# Design review: an antibody Fv against an Acetobacterium winged helix-turn-helix regulator

The starting design was an antibody Fv against a winged helix-turn-helix transcriptional regulator from Acetobacterium. Its heavy chain lay across a target helix and the neighboring strands and loops, while its light chain met the end of that helix and both terminal regions.

Target: MSKLNPNEKLIVEYLMKNEKIVNKEASSLTGLSPAQVRRVFVSLQKKQVIEGIGKSRARHYQLTKPEILKYR

Starting design: VH: EVKLVESGGGLVQPGGSLKLSCATSGFTIDDHYMYWVRQNSEKRLEWVAFIDAGEGDTFYADIVKGRFTISRDNAKNTLYLQMSRLKSEDTAMYYCTRALRYSSSRRITVYTLADWGQGTLVTVSA VL: DIQMTQTTSSLSASLGDRVTISCRASQDVYKFLNWYQQKPDGTVKLLIFYASKLHSGVPSRFSGSGSGTDYSLTISNLEQEDIATYFCQQTLEFPLTFGGGTKLEIL

This is the structural model for those sequences.
């Protein structure tokens, strides 16, 4: 399983305690711009650690396999 | 009934271009993960490209990145693969696929390539 | 990237036999392993997902097992329509990768 970088870990740690995340929350958490956060979300989606749910302004992200990620 | 029908394959010289289409029915295309998968003459299956539900984020196999573009037209329920700078190693049967999403009670989400079209053949030959 | 290996490229069996097809991953895939059947006409169907879950409409004589890096597809009571090539595929992360396939022939 691919390793997570520091910003990815912050988002995953947040999602272990919260059901979902949106770009604004991830931007606050990481200190990254909205565009940089989107690239981090794309990276996490490529690793299939998160999935996007919903369209447009209803779009949010959640963990796909929290059970497995607990042991990393 | 879910249906996927690929078209647009053919014979092309190295360096050429082709655009593949996948006409779909029985589902709303932007509600699902969609993929292109190819099978070469040695019968090896290789994932080529992915497009996300909703936002349409895309991923590519390294060997096609920068040369191929996956896209969709939601109004036409059609998936596309624009192929450029084609090489002999791109010769394959190209399949359009749709993922189904399965979730377990432990919040394990699994994606499968559940629906496949019949394929369209691309031959890149000098 | 995760490599998927099916060391047996071809397998021969008789009607009614029980056959087992093996698949090995280059690293733990945590049961994120699917099996597909490709008929001689090229038609591809999903058989098994999450290592052992039977896809809707698939006959119960198909079963999957395994964990870690080692996975198996078992076909009990082999029937004529089971002539096909069987592929494993990891779905843990991109790039999605397939085994080389195991062609099943009936004697």
């Amino acid at each position: 399983m691919s390793k997570l970088n520091p910003n990815e870990k912050l988002i995953v740690e947040y999602l272990m305690k919260n059901e979902k995340i949106v770009n604004k929350e991830a931007s606050s958490l990481t200190g990254l711009s909205p565009a940089q956060v989107r690239r981090v979300f794309v990276s996490l989606q490529k690793k299939q650690v998160i999935e996007g749910i919903g369209k447009s302004r209803a779009r949010h992200y959640q963990l796909t396999k929290p059970e497995i990620l607990k042991y990393r | 009934e879910v249906k996927l029908v690929e078209s647009g394959g053919g014979l092309v010289q190295p360096g050429g271009s082709l655009k593949l289409s996948c006409a779909t029915s029985g589902f709303t295309i932007d509600d699902h993960y969609m993929y292109w998968v190819r099978q070469n003459s040695e019968k090896r299956l290789e994932w080529v490209a992915f497009i996300d539900a909703g936002e349409g984020d895309t991923f590519y196999a390294d060997i096609v990145k920068g040369r191929f573009t996956i896209s969709r037209d939601n109004a036409k329920n059609t998936l596309y693969l624009q192929m450029s700078r084609l090489k002999s190693e791109d010769t394959a049967m190209y399949y359009c696929t749709r993922a189904l999403r399965y979730s377990s009670s432990r919040r394990i989400t699994v994606y499968t390539l559940a629906d496949w079209g019949q394929g369209t053949l691309v031959t890149v030959s000098a | 990237d995760i490599q998927m290996t099916q060391t047996t490229s071809s397998l021969s069996a008789s009607l009614g036999d029980r056959v087992t097809i093996s698949c090995r991953a280059s690293q733990d895939v945590y049961k994120f392993l699917n099996w597909y059947q490709q008929k001689p006409d090229g038609t591809v169907k999903l058989l098994i997902f999450y290592a052992s879950k039977l896809h809707s409409g698939v006959p119960s004589r198909f079963s999957g097992s395994g964990s870690g890096t080692d996975y198996s597809l078992t076909i009990s009571n082999l029937e004529q329509e089971d002539i096909a090539t069987y592929f494993c595929q990891q779905t843990l992360e991109f790039p999605l990768t397939f085994g080389g396939g195991t062609k099943l022939e009936i004697l």

All structures were computed, and every statement about binding rests on prediction rather than measurement. Numbering is sequential along each chain.

Acidic residues in CDR-H1 and CDR-H2 paired with target R38, K55 and R59, and CDR-H3 arginines with target E51 and E67. Heavy-chain T109 and light-chain F94 made backbone-to-backbone hydrogen bonds with target T64 and K46, respectively.

## 1. Light-chain E93N

E93 in CDR-L3 hydrogen-bonded to target S2 and rested against target K47. When E93N was modeled, the complex was strongly destabilized. No reliable pose emerged; the shorter, neutral asparagine may have lacked the necessary reach or charge.

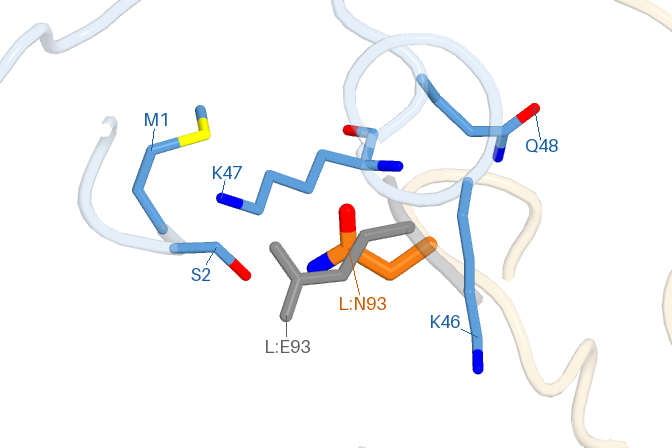
Light-chain E93N near target M1, S2 and K47, with the old side chain gray, the new one orange and target residues blue. Each close-up shows one of several predicted models, with close polar atoms joined by dashes; only those that persist from model to model count as bonds in the text.

## 2. Heavy-chain E55D

E55 in CDR-H2 bonded to the backbone of target S56 and lay against target R59. The variant was predicted to bind far less tightly than the working design. Its placement was uncertain, but since the charge was conserved, lost reach was the likely cause.

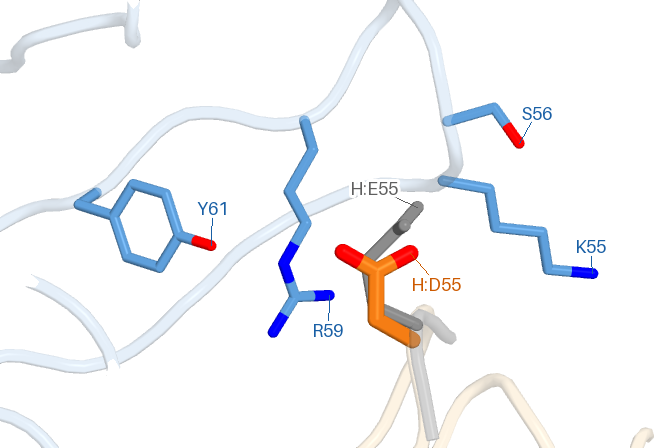
Heavy-chain E55D near target S56 and R59.

## 3. Heavy-chain D31W

D31 in CDR-H1 formed a salt bridge with target K55. Applied to the working design, D31W strongly disfavored predicted binding. The complex found no dependable arrangement, perhaps because a bulky, neutral ring could not replace the charge pair.

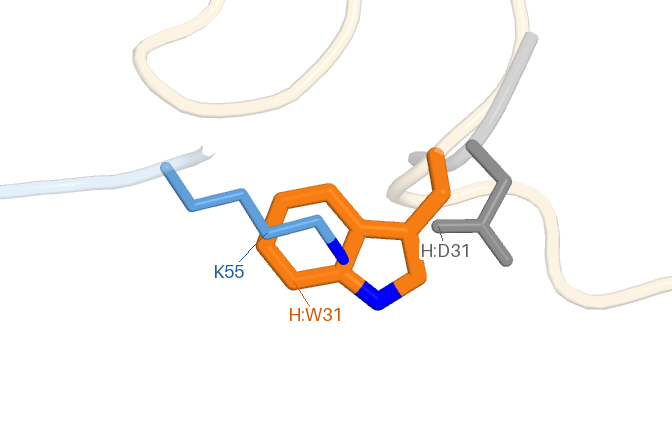
Heavy-chain D31W beside target K55, overlaid on the earlier pose.

## 4. Heavy-chain I29L and F59L, light-chain Y30F

I29 in CDR-H1 had no lasting target contact, F59 in CDR-H2 covered target V42, Q45 and K46, and Y30 in CDR-L1 touched target M1 and I68. Introducing these mutations was expected to lower binding. L59 retained only target K46 and F30 only target I68, while the salt bridge to target E67 disappeared. These losses may have added up, but no mutation could be singled out.

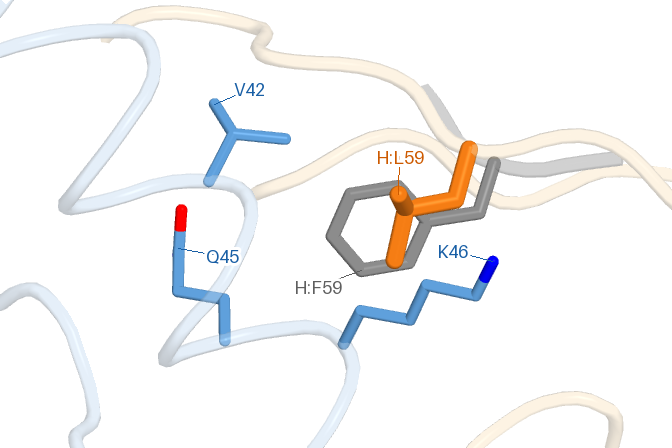
Heavy-chain F59L near target V42, Q45 and K46.

## 5. Heavy-chain R101K, light-chain F32N and F94Y

R101 in CDR-H3 paired with target E51, F32 in CDR-L1 touched target K65 and I68, and F94 in CDR-L3 lay against target K46 and Q48. Modeling these mutations greatly destabilized the complex. K101 and Y94 preserved the old contacts, but N32 gave up target I68 while gaining a hydrogen bond to target K65. Heavy-chain R106 and I108 also lost contacts, suggesting a looser fit along that target loop.

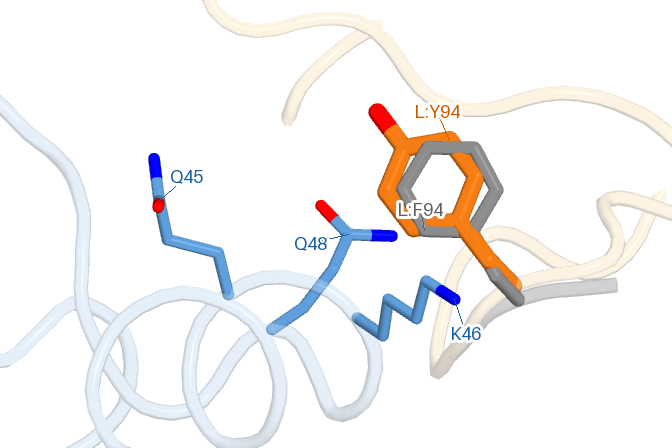
Light-chain F94Y near target Q45, K46 and Q48.

## 6. Heavy-chain S103R, light-chain Y30F

S103 in CDR-H3 made no persistent contact, and Y30 touched target M1 and I68. The variant was predicted to bind more tightly and became the working design. R103 reached the target's strands, pairing with E51, touching Q62 and bonding to the L63 backbone. F30 kept only target I68, and heavy-chain I108 lost its packing. The long, positive arginine plausibly outweighed these losses, although it was not tried alone.

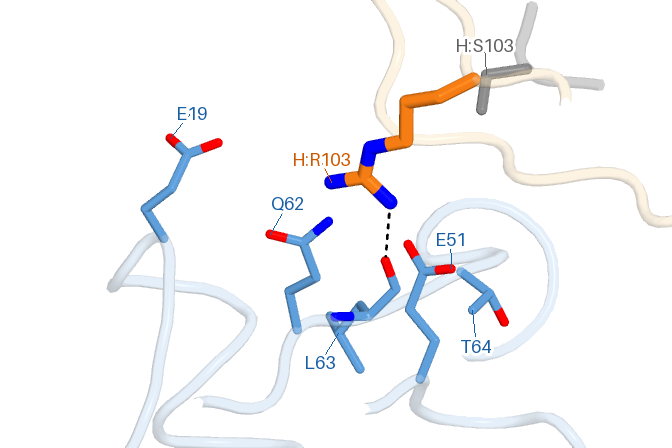
Heavy-chain S103R near target E51, Q62 and L63.

## 7. Heavy-chain D52E, D57Q and F59E

In CDR-H2, D52 engaged target Q45 and R59, D57 paired with target R38, and F59 covered the target helix. Together, the mutations strongly disfavored predicted binding. No convincing pose remained; disturbing two salt bridges and an aromatic contact at once was probably too much.

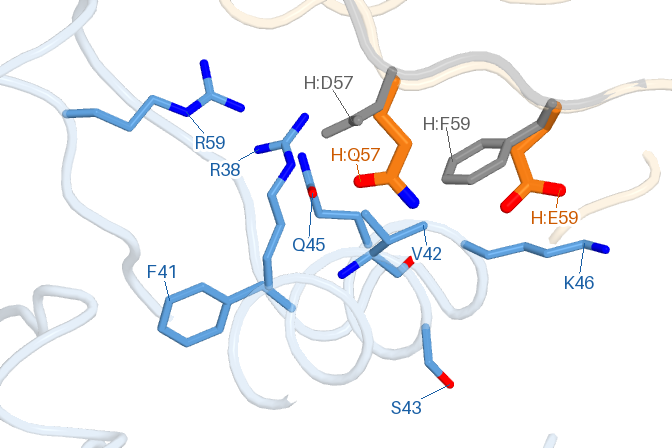
Heavy-chain F59E and D57Q near target R38, V42, Q45 and K46, overlaid on the earlier pose.

## 8. Light-chain L96N

L96 in CDR-L3 only grazed target Q48. Introducing L96N lowered predicted binding. Asparagine hydrogen-bonded to that glutamine, but the backbones of light-chain T91 and L92 stopped doing so, and light-chain E93 released the target S2 backbone. The new bond apparently cost more than it supplied.

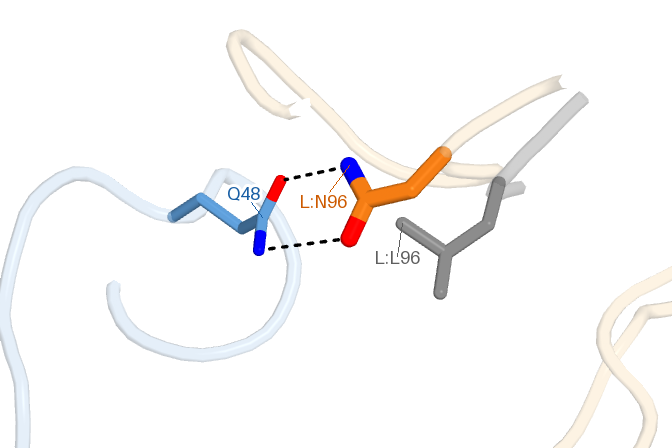
Light-chain L96N beside target Q48.

## 9. Heavy-chain D30L, D31E and D57G

D30 and D31 in CDR-H1 both paired with target K55, and D57 with target R38. When these mutations were modeled, the complex was severely destabilized. L30 merely leaned on the lysine, E31 scarcely reached it, and G57 held no contact. Heavy-chain E55 also disengaged. Lost charge pairing across this basic surface was the likely cause.

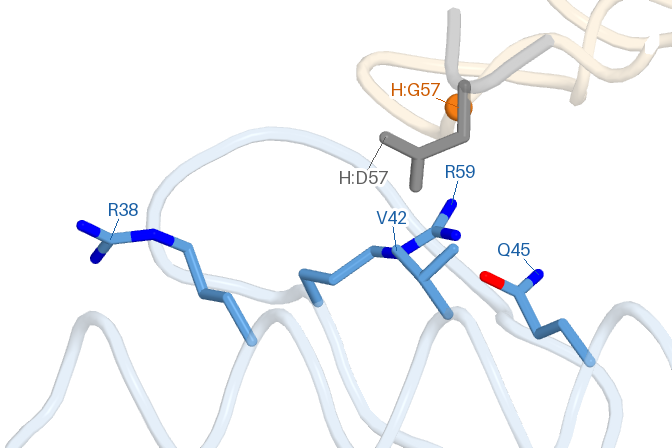
Heavy-chain D57G near target R38, V42, Q45 and R59.

## 10. Heavy-chain E55Y, F59L and R107Q

E55 contacted target S56 and R59, F59 covered the target helix, and R107 in CDR-H3 touched target P66 and bonded to the target L15 backbone. This variant was expected to bind more tightly and was carried forward. Y55 packed against target R38 and R59, its backbone bonding to the former. L59 kept only target K46, and Q107 brushed target L63 through P66. Aromatic rings sit well against arginines, which may have offset the reduced contact elsewhere, but the contributions were not separated.

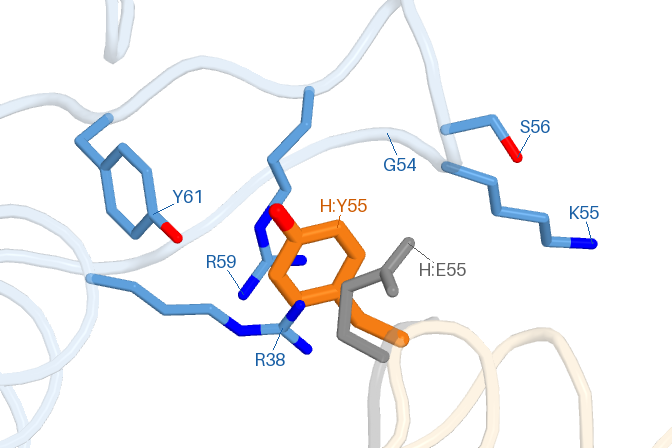
Heavy-chain E55Y near target R38, S56 and R59.

## 11. Light-chain T91D

T91 in CDR-L3 bonded to target Q48 through its backbone. Applied to the working design, T91D favored predicted binding and was kept. Aspartate added a side-chain bond to that glutamine, light-chain L92 regained its backbone bond there, and light-chain E93 paired with target R72. Despite some losses elsewhere, the new acceptor seemed to reinforce the surrounding network, whereas light-chain N96 had competed with it.

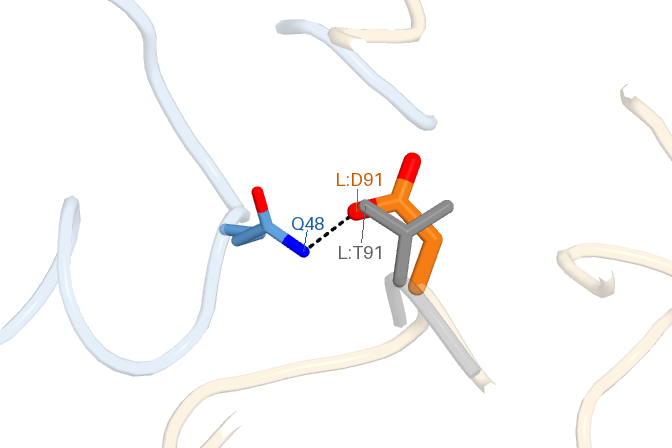
Light-chain T91D beside target Q48.

## 12. Heavy-chain L59T, light-chain F30I

L59 rested on target K46, and F30 now spanned target M1, I68 and Y71. Introducing both mutations sharply lowered predicted binding. The Fv could not be placed reliably; smaller, beta-branched side chains may have covered these surfaces poorly.

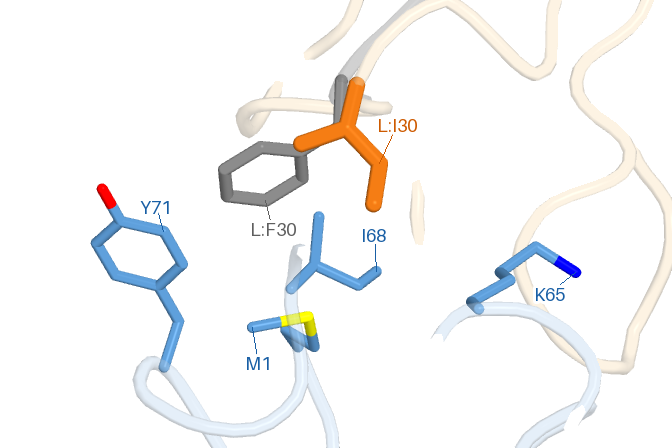
Light-chain F30I near target M1, I68 and Y71, overlaid on the earlier pose.

## 13. Heavy-chain T109Y, light-chain F32E and F94Q

T109 in CDR-H3 lay along target T64, F32 touched target K65, and F94 met target K46 and Q48. With these mutations, the modeled complex was greatly destabilized. Its geometry was unresolved, leaving crowding by tyrosine and the loss of two aromatic contacts as possible explanations.

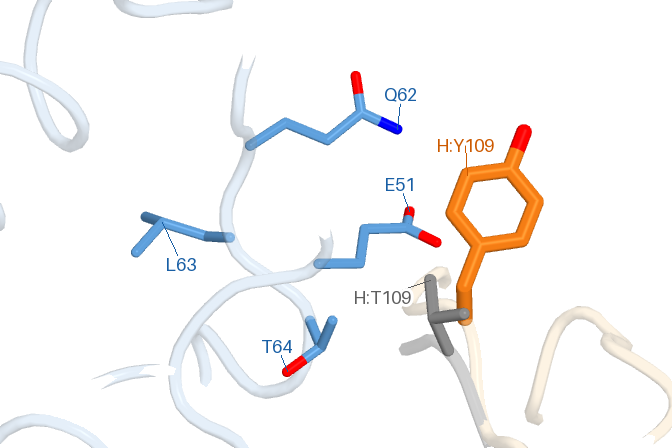
Heavy-chain T109Y near target E51 and T64, overlaid on the earlier pose.

## 14. Heavy-chain D30L, D52L and R106F

D30, D52 and R106, one in each heavy-chain CDR, formed salt bridges with target K55, R59 and E67, respectively. The variant was predicted to bind far less tightly. The Fv shifted, putting L52 on target P66 and F106 against target M16, L63, I68 and Y71, with L30 disengaged. The charge pairs had probably helped set its orientation.

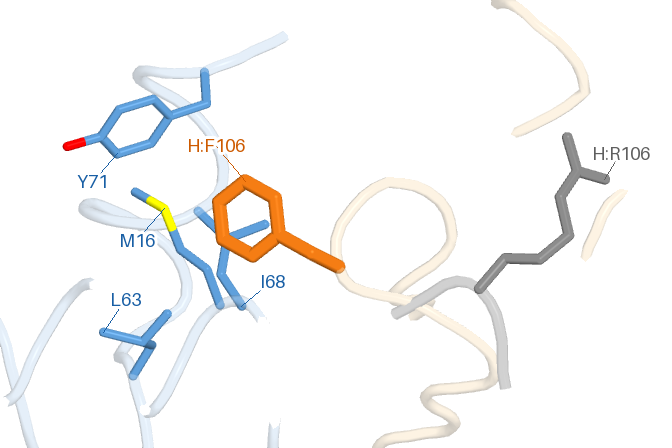
Heavy-chain R106F near target M16, L63, I68 and Y71, with the earlier binder overlaid on the variant's pose.

## 15. Heavy-chain R103Y and I108G

In CDR-H3, R103 held target E51 and L63, and I108 touched target E67. Applied together, the mutations heavily disfavored computed binding. No clear pose resulted. Tyrosine could not supply the salt bridge, and glycine may have loosened the loop.

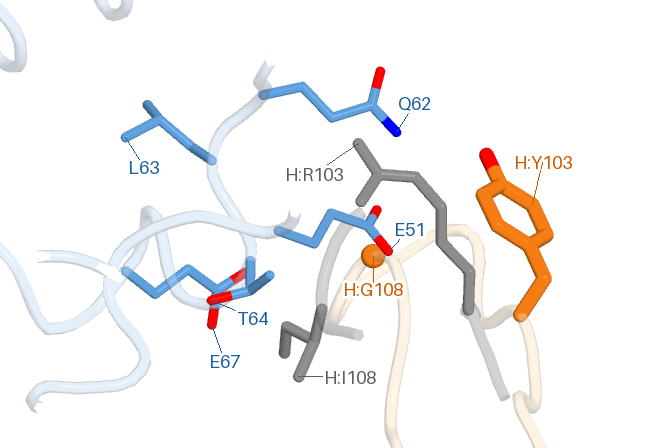
Heavy-chain R103Y and I108G near target E51, L63 and E67, overlaid on the earlier pose.

## 16. Heavy-chain Y111F, light-chain F30R

Y111 in CDR-H3 hydrogen-bonded to target E51, and F30 covered target M1, I68 and Y71. Introducing the pair was expected to lower binding greatly. With no trustworthy structure, either the missing hydroxyl or a charge on a largely nonpolar patch could have been responsible.

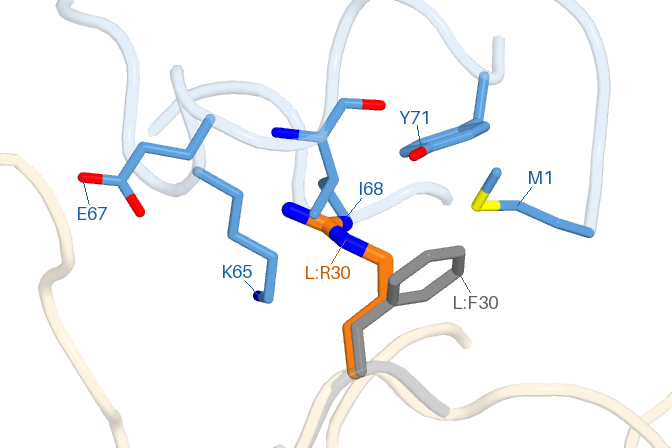
Light-chain F30R near target M1, I68 and Y71, overlaid on the earlier pose.

## The final design and what the target wants

Variant 11 was the best overall, with far better predicted binding than the start and a confidently modeled interface. It carried heavy-chain E55Y, F59L, S103R and R107Q, and light-chain Y30F and T91D.

Final design: VH: EVKLVESGGGLVQPGGSLKLSCATSGFTIDDHYMYWVRQNSEKRLEWVAFIDAGYGDTLYADIVKGRFTISRDNAKNTLYLQMSRLKSEDTAMYYCTRALRYRSSRQITVYTLADWGQGTLVTVSA VL: DIQMTQTTSSLSASLGDRVTISCRASQDVFKFLNWYQQKPDGTVKLLIFYASKLHSGVPSRFSGSGSGTDYSLTISNLEQEDIATYFCQQDLEFPLTFGGGTKLEIL

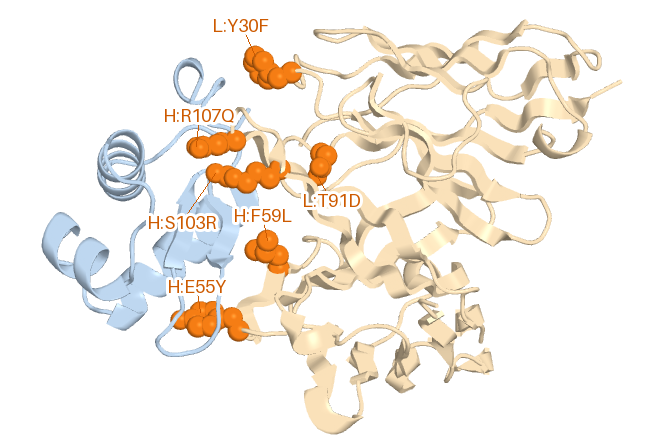
The final complex, with the target pale blue, the binder pale orange and side chains that differ from the start as orange spheres.

The predictions favored matching charge on two surfaces. Heavy-chain aspartates at 30, 31, 52 and 57 suited target K55, R59 and R38, with heavy-chain Y55 against the two arginines. Heavy-chain R101, R103 and Y111 converged on target E51, while heavy-chain R106 met target E67.

They also favored aromatic rings at light-chain 30, 32 and 94, aspartate at light-chain 91 for target Q48, and glutamate at light-chain 93 for target S2 and R72. A sizable hydrophobic residue at heavy-chain 59 suited the target helix, and heavy-chain T109 and light-chain F94 supplied backbone pairing. Many of these preferences came from combined mutations and remain tentative.

The predictions argued against replacing salt bridges with hydrophobic residues, shortening heavy-chain 55 or light-chain 93, and adding a hydrogen bond at the expense of existing ones.